The target is a cupin domain-containing protein from Actinomycetes. Its binding site is a largely hydrophobic face of β-strands, edged by loops and a few charged side chains.

Target sequence: MEILPEGNKDYVYGGRFTGTVQLEMIIEAATESLADVPNLGAVDVARIHHKDGAVTHWHTHPGGQILTLAAGVGRVGSDEGTTTGILPGTVIRTEPNERHWHGADEGSDCVWHSVVWGVTDWSDDNPLEGK

Starting binder, a 64-residue minibinder: MIFDLDPDSLSLVIAIAAAVRAYFERNGQDFTPEAAGEFFAGYPFKTQDDLYDWLREQGLLRPR

Co-folded model of the target and the binder:
């Protein structure tokens, strides 16, 4: 068993989230100075705290994403639709370059654990537009 | 609100990251995000146990 340190907790960055989200980077993709570790330089591992139905904007990952719900009630969406009422223990996988979003279900809080490969391509599109 | 976080969920995502890295290193292959993503292609994970079983099938975790 490995006990990992608490990640660096940061608030929402540059309109990437629809409300109160705290991003804890556990393993962060390397900067150019860490490019000599290629497999670490292409992966982010995070714990993501969503408050009161807050979700990500639409985005893609070149290598896809695997999400596990650790607490609360989640929701996810893709071009195929939205799934709500997601409970802890659920695993979600997004395909490489699949357009998607994720977060807390309406009126709920949640915690996702996430592994992402490649640099995320964020859009300004709010999946809750018109709500 | 205070949640009881599932520590196995964090361990799982870290294990996945490490397993993918180990796979590329073991096979002497250059890592790319696209190659890592294609490694998982077509597997519909439903639960954490499904993902653990899949990693075992790939030889990235020890057998049960």
């Amino acid at each position: 068993m490995e006990i990992l340190p608490e990640g660096n907790k940061d608030y929402v960055y540059g309109g990437r989230f629809t409300g109160t989200v705290q991003l804890e980077m556990i393993i962060e993709a390397a900067t150019e100075s860490l490019a000599d570790v290629p497999n670490l330089g292409a992966v982010d591992v995070a714990r993501i705290h969503h408050k009161d139905g807050a979700v990500t904007h639409w985005h893609t990952h070149p290598g896809g994403q695997i999400l596990t719900l650790a607490a609360g009630v989640g929701r996810v969406g893709s071009d195929e639709g939205t799934t709500t009422g997601i409970l802890p223990g659920t695993v979600i996988r997004t395909e490489p370059n699949e357009r998607h979003w994720h977060g807390a279900d309406e009126g709920s809080d949640c915690v996702w654990h996430s592994v992402v490969w490649g640099v995320t391509d964020w859009s300004d599109d709010n999946p809750l537009e018109g709500k | 609100m205070i949640f009881d976080l599932d520590p196995d969920s964090l361990s799982l995502v870290i294990a996945i990251a490490a397993a993918v890295r180990a796979y590329f290193e073991r096979n002497g292959q250059d890592f790319t995000p696209e190659a890592a993503g294609e490694f998982f292609a077509g597997y519909p994970f439903k639960t954490q146990d499904d993902l653990y079983d899949w990693l075992r099938e790939q030889g990235l975790l020890r057998p049960r």

The binder's first helix lies across target H113, V115 and W117, its second meets W117 and R93, and its third reaches G89 and V91. Every structure and every effect on binding here is a computational prediction, not a measurement. Each mutant is built from and compared with the incumbent, the best design so far.

## Mutant 1

How would D6E/V13M/K46N change the binder's engagement with the target?

Result: It greatly strengthens predicted engagement, and this mutant becomes the incumbent. In helix 1, V13 touched target H113 and V115; the longer, flexible methionine also reaches I66, T68 and S114. In the binder's loops, E6 makes no steady contact and N46 keeps the backbone hydrogen bond to target V91. Methionine's wider coverage is a plausible cause, though it is not tested alone.

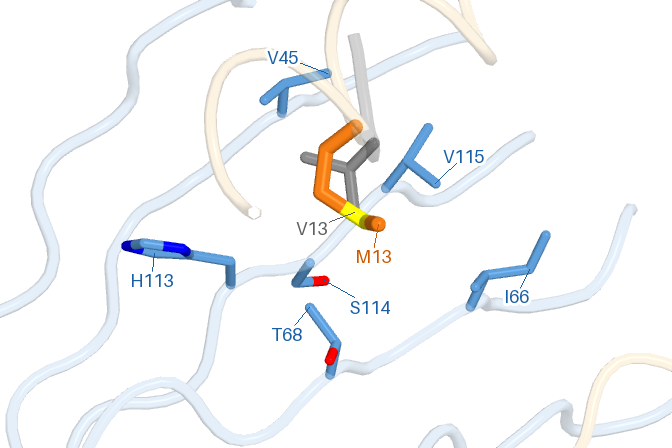
V13M (old side chain gray, new orange) among target I66, T68, H113 and V115 (blue). Dashes in these pictures mark polar contacts in a single prediction; the description keeps to bonds found in a majority of the models.

## Mutant 2

Judge the I14E/Q48L mutant: does binding drop?

Result: Yes, predicted binding drops. E14 in helix 1 still lies against target I26 and I27, probably an uncomfortable place for a charge. L48 in helix 3 replaces a hydrogen bond to target T68 with packing. Their effects cannot be separated here.

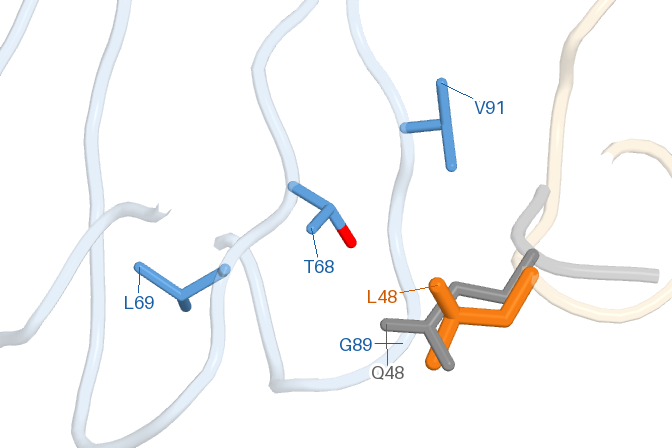
Q48L beside target T68, G89 and V91.

## Mutant 3

With E6N/I14E/A41R, does the binder become less sticky toward the target?

Result: Yes, it is predicted to be much less sticky. E14 keeps target I27 but loses I26, while N6 has no steady partner. R41 in helix 2 gains a salt bridge to target E95, apparently too little to offset the other changes.

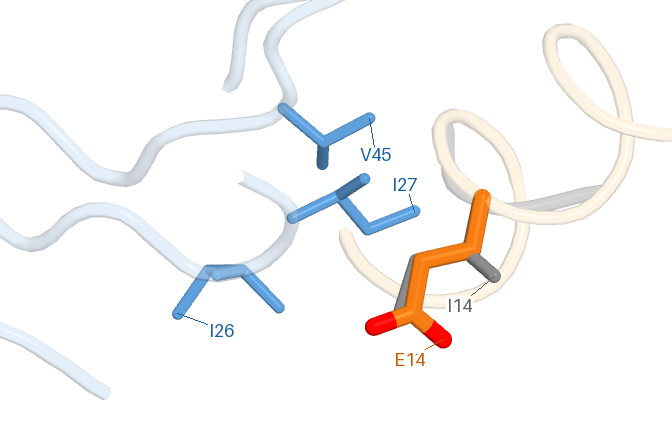
I14E near target I26, I27 and V45.

## Mutant 4

Does I14E/Q29R/Y43Q disrupt association with the target?

Result: Yes, modelled association is severely disrupted. Beforehand, I14 rested on target I26 and I27, loop residue Y43 grazed target R93, and loop residue Q29 had no steady contact. The mutant cannot be placed reliably, so its contacts offer no explanation.

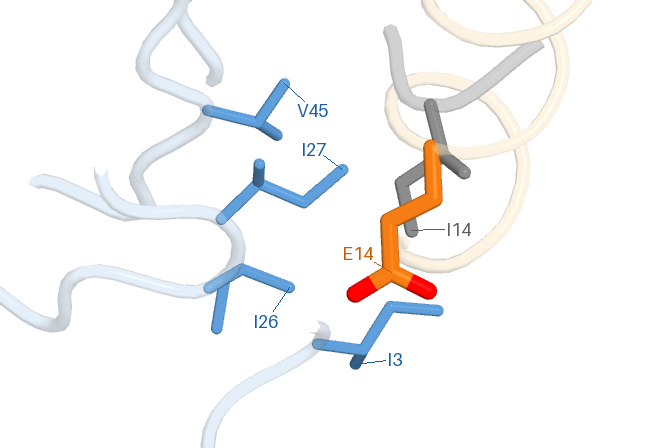
I14E, laid onto the incumbent's pose, near target I26 and I27.

## Mutant 5

How would F31Y/Q48P/Y52F change engagement?

Result: It sharply weakens predicted engagement. Loop residue Y31 gains hydrogen bonds to target G41 and W117, but P48 loses those to target T68 and G89. Proline has neither a backbone NH nor a polar side chain, which may contribute. F52, like the tyrosine before it, makes no lasting contact.

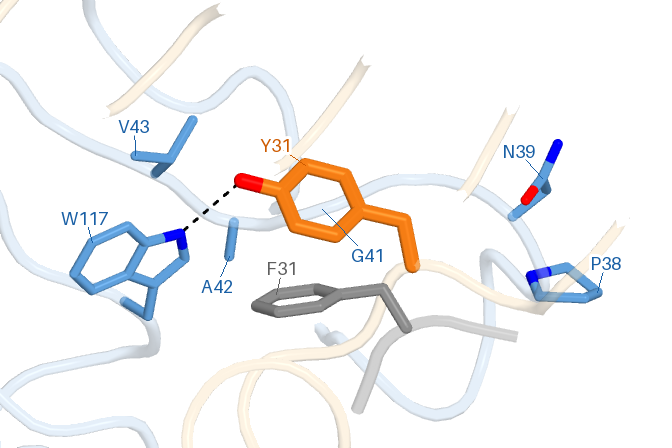
F31Y beside target N39, G41 and W117.

## Mutant 6

Judge F24G/Q48A: does binding drop?

Result: Yes, computed binding drops steeply. A48 gives up the hydrogen bonds to target T68 and G89 and only brushes V91. Binder position 24 hardly meets the target either way, but flexible glycine may destabilize helix 1.

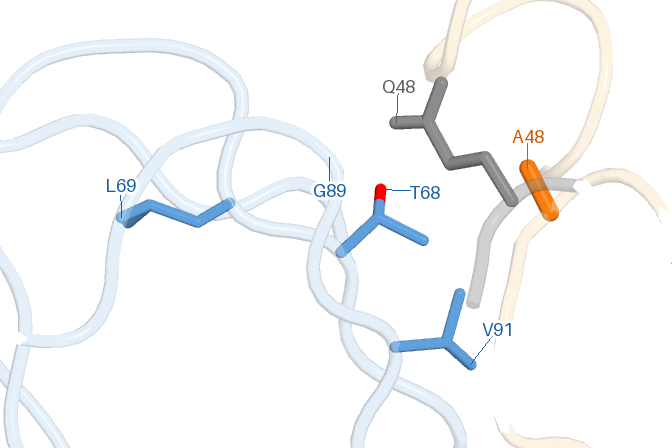
Q48A near target T68, G89 and V91.

## Mutant 7

With A36V/F40L/A41R, does the binder become less sticky?

Result: No, it is predicted to be stickier, and these helix 2 mutations join the incumbent. A36 only grazed target G63, whereas V36 reaches target W117. L40 keeps that tryptophan contact and trades packing against target I66 and R93 for a backbone hydrogen bond to R93. R41 adds a salt bridge to target E95. Both the extra cover on the indole and the charge pair may help.

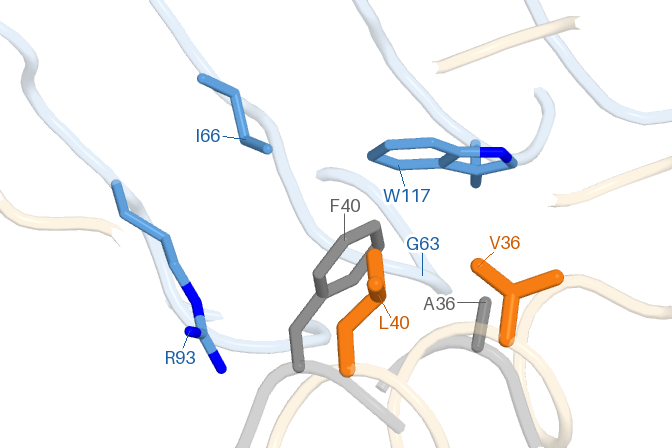
F40L and A36V with target G63, I66, R93 and W117.

## Mutant 8

Does D8F/S9D/T47L disrupt association?

Result: Yes, predicted association is badly disrupted. F8 gains packing from its loop against target A70, P88 and G89, and L47 stays marginal. In helix 1, however, D9 loses serine's hydrogen bond to target H113, suggesting that a carboxylate substitutes poorly for the small hydroxyl.

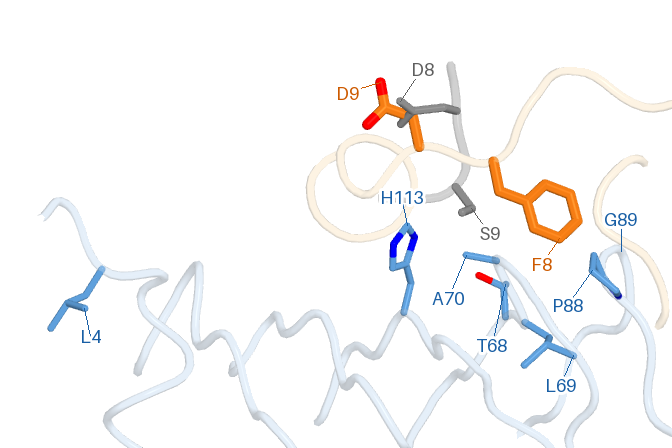
D8F and S9D near target A70, P88, G89 and H113.

## Mutant 9

How would E6N/I14E change engagement?

Result: It weakens modelled engagement. I14 nestled against target L4, I26 and I27, whereas E14 only skims I26 and V45. Binder position 6 has no steady contact either way, so lost hydrophobic packing is the likelier cause.

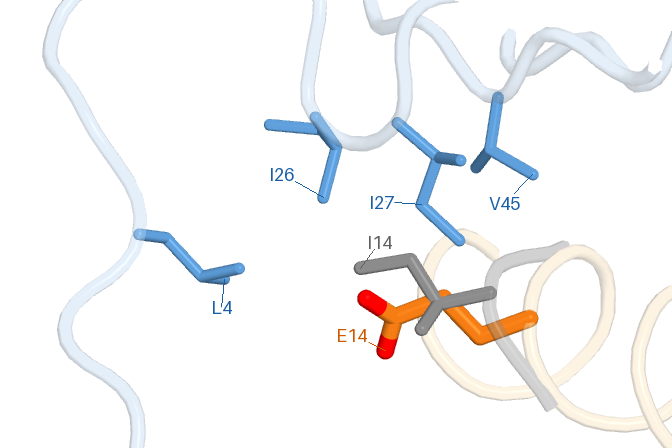
I14E beside target L4, I26, I27 and V45.

## Mutant 10

Judge A17V/L40T/L51A: does binding drop?

Result: Yes, predicted binding falls a long way. V17 in helix 1 adds contact with target V115. But T40, though hydrogen-bonded to target R93, leaves W117, and A51 in helix 3 no longer reaches target I66 or V91. Shortening both leucines probably uncovers hydrophobic surface.

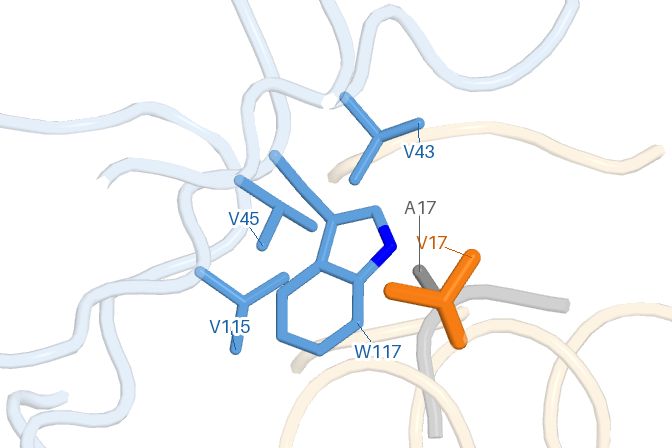
A17V near target V43 and V115.

## Mutant 11

With S9E/T47Y, does the binder become less sticky?

Result: Yes, it is expected to be far less sticky. E9 lies against target A70 and H113 but lacks serine's hydrogen bond, echoing the aspartate in mutant 8. Loop residue Y47, despite its size, only brushes target G89 and V91.

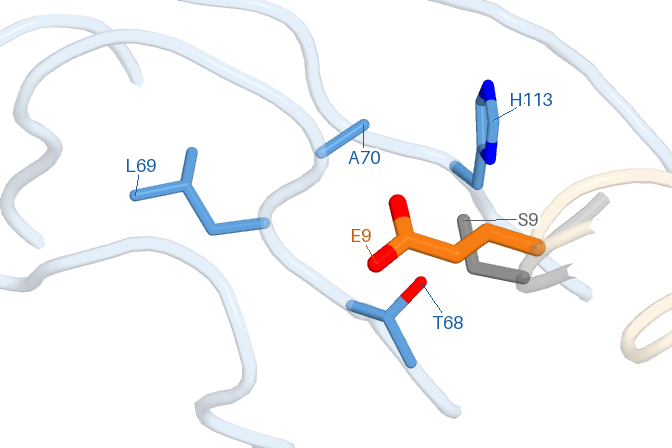
S9E beside target A70 and H113.

## Mutant 12

Does P33A/F45Y disrupt association?

Result: Yes, computed association is disrupted. P33 in helix 2 fitted against target A42, P62, W117 and G118; alanine retains only P62. Loop residue Y45 adds a hydrogen bond to target R93, while binder L40 loses its own. The missing proline ring may explain the decline.

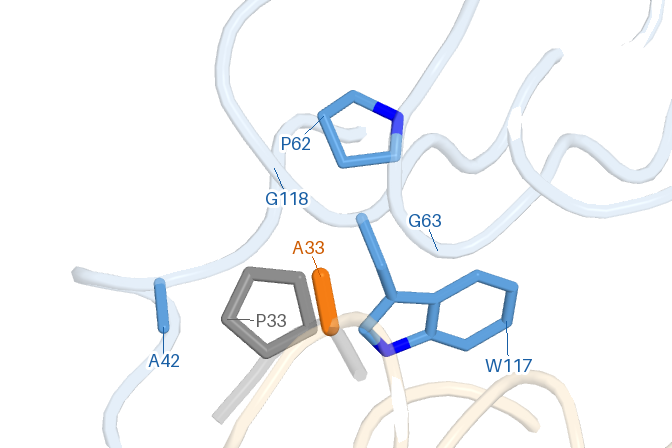
P33A among target A42, P62, W117 and G118.

## Mutant 13

How would Y43Q/Q48L change engagement?

Result: It strengthens predicted engagement, making this the incumbent. Q43 keeps the backbone hydrogen bond to target R93. L48 stays against target G89 and V91 but loses the hydrogen bond to T68. Leucine may suit that nonpolar patch, yet the contacts do not explain the gain. Both mutations earlier lost alongside I14E, which adds suspicion to that glutamate.

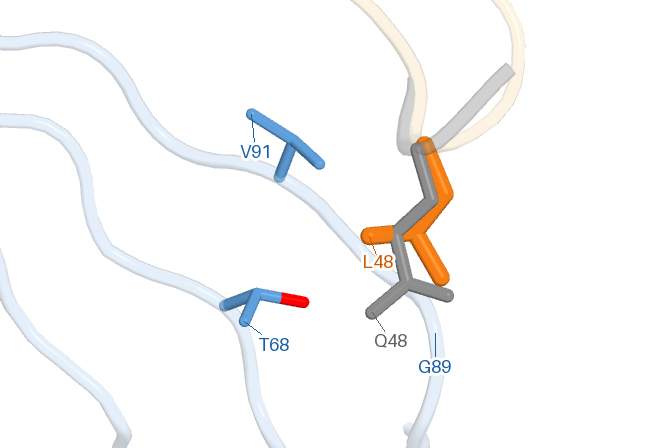
Q48L with target T68, G89 and V91.

## Mutant 14

Judge S9E/P33I/N46L: does binding drop?

Result: Yes, modelled binding drops sharply. E9 again forfeits the hydrogen bond to target H113. I33 keeps target P62 but loses G41 and G118, and L46 remains peripheral. The losses at binder positions 9 and 33 both resemble earlier setbacks, and either could matter.

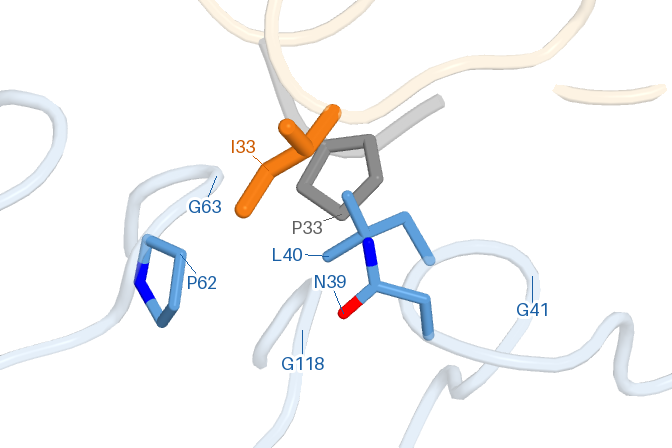
P33I near target G41, P62 and G118.

## Mutant 15

With I14V/I16Y/V36S, does the binder become less sticky?

Result: Yes, predicted stickiness falls greatly. In the incumbent, I14 touches target I26, while I16 and V36 both touch target W117. A bulky tyrosine and a polar serine might spoil the fit around that ring, but no dependable pose emerges to show it.

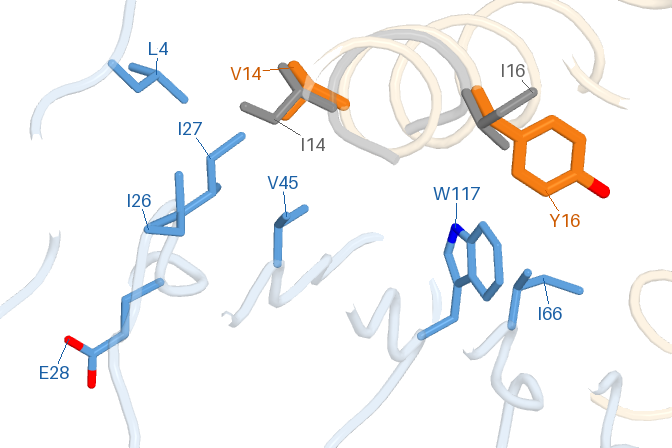
I14V and I16Y with target I26, I66 and W117.

## Mutant 16

Does L10H/N46M/L48Q disrupt association?

Result: Yes, predicted association is heavily disrupted. H10 in helix 1 keeps target I26 and gains a hydrogen bond to R47, but loses both packing and a backbone hydrogen bond with H113. M46 remains marginal, and Q48 retains target G89 and V91. Losing the target histidine may be costly, as may undoing Q48L.

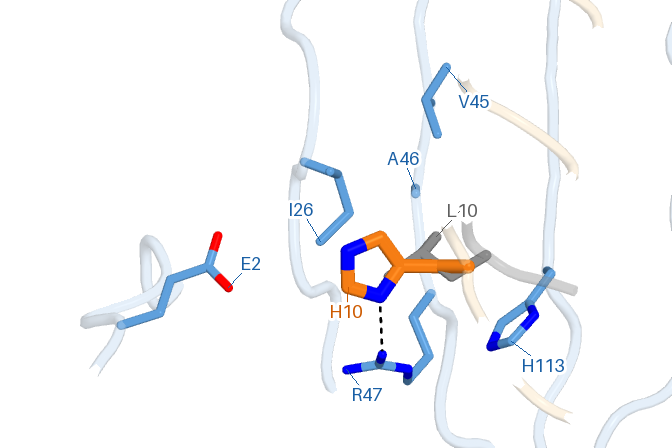
L10H beside target I26, R47 and H113.

## Mutant 17

How would E6T/F31Y/R56V change engagement?

Result: It greatly weakens computed engagement. Y31 exchanges a backbone hydrogen bond with target G41 for packing there and a hydrogen bond to W117. Binder I16 and V20 lose that tryptophan, so tyrosine may disturb the fit around it. Neither T6 nor V56 makes steady contact.

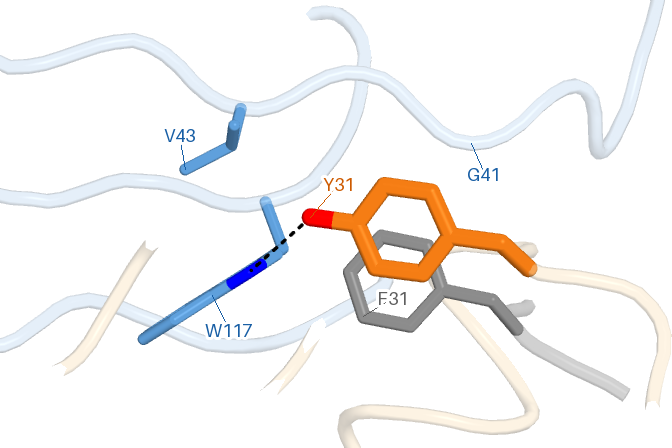
F31Y with target G41, V43 and W117.

## Mutant 18

Judge V36A/L40Y: does binding drop?

Result: Yes, predicted binding drops steeply. Both new residues still touch target W117, and Y40 adds hydrogen bonds to the backbone of target G63, Q65 and T94. These richer contacts do not account for the loss.

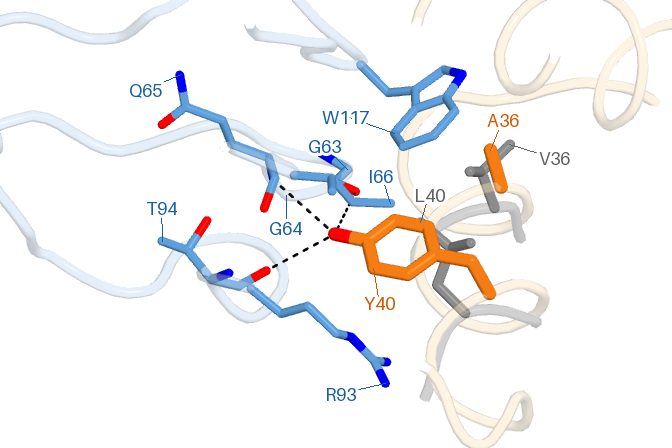
L40Y and V36A near target G63, Q65, R93, T94 and W117.

## Mutant 19

With L12A/F31Y/L48N, does the binder become less sticky?

Result: Yes, it is modelled as much less sticky. Y31 again bonds to target W117 in place of G41. N48 hydrogen-bonds to target T68 and G89 but leaves V91, while binder position 12 has no steady contact. The new polar bonds may not repay the cost of shedding water.

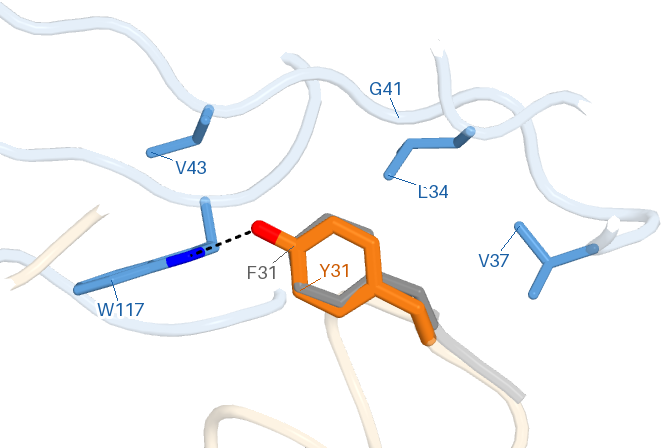
F31Y near target V37, G41 and W117.

## What this target wants

The best design is mutant 13, which carries D6E/V13M/A36V/F40L/A41R/Y43Q/N46 in place of K46, together with Q48L. It has a confidently modelled interface and is predicted to bind far better than the start.

Final sequence: MIFDLEPDSLSLMIAIAAAVRAYFERNGQDFTPEAVGEFLRGQPFNTLDDLYDWLREQGLLRPR

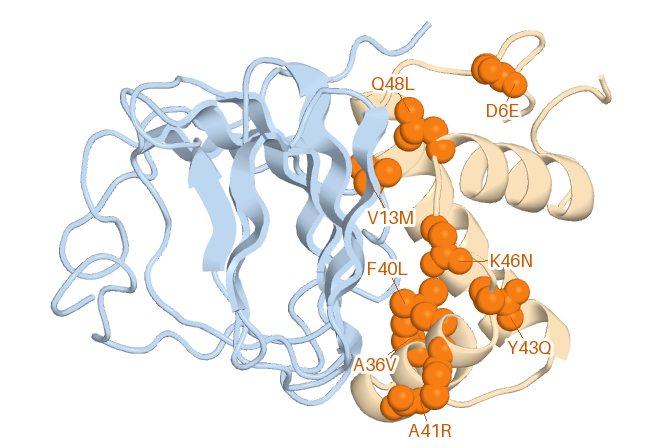
The final complex, with the target pale blue, the binder pale orange and side chains changed from the start as orange spheres.

On helix 1, the predictions favor a small hydrogen-bonding S9 and a hydrophobic L10 at target H113, a long M13 across target I66 and H113 through V115, and a nonpolar I14 at target I26. Aliphatic binder residues I16, V20, V36 and L40 surround target W117. Nearby, binder F31 bonds through its backbone to target G41, and compact P33 fits against the target's loops.

Toward the other edge, the favored design pairs R41 with target E95, holds target R93 with F45 and the backbones of L40 and Q43, and sets L48 and L51 against target G89, V91 and I66.

The predictions disfavor mutants with acids at binder positions 9 or 14, tyrosine at 31 or 40, a replacement for P33, or shortened interface leucines. These mutations always came with others, so individual blame remains an inference. Extra hydrogen bonds repeatedly accompany weaker predicted binding, and they are no assurance of a better fit.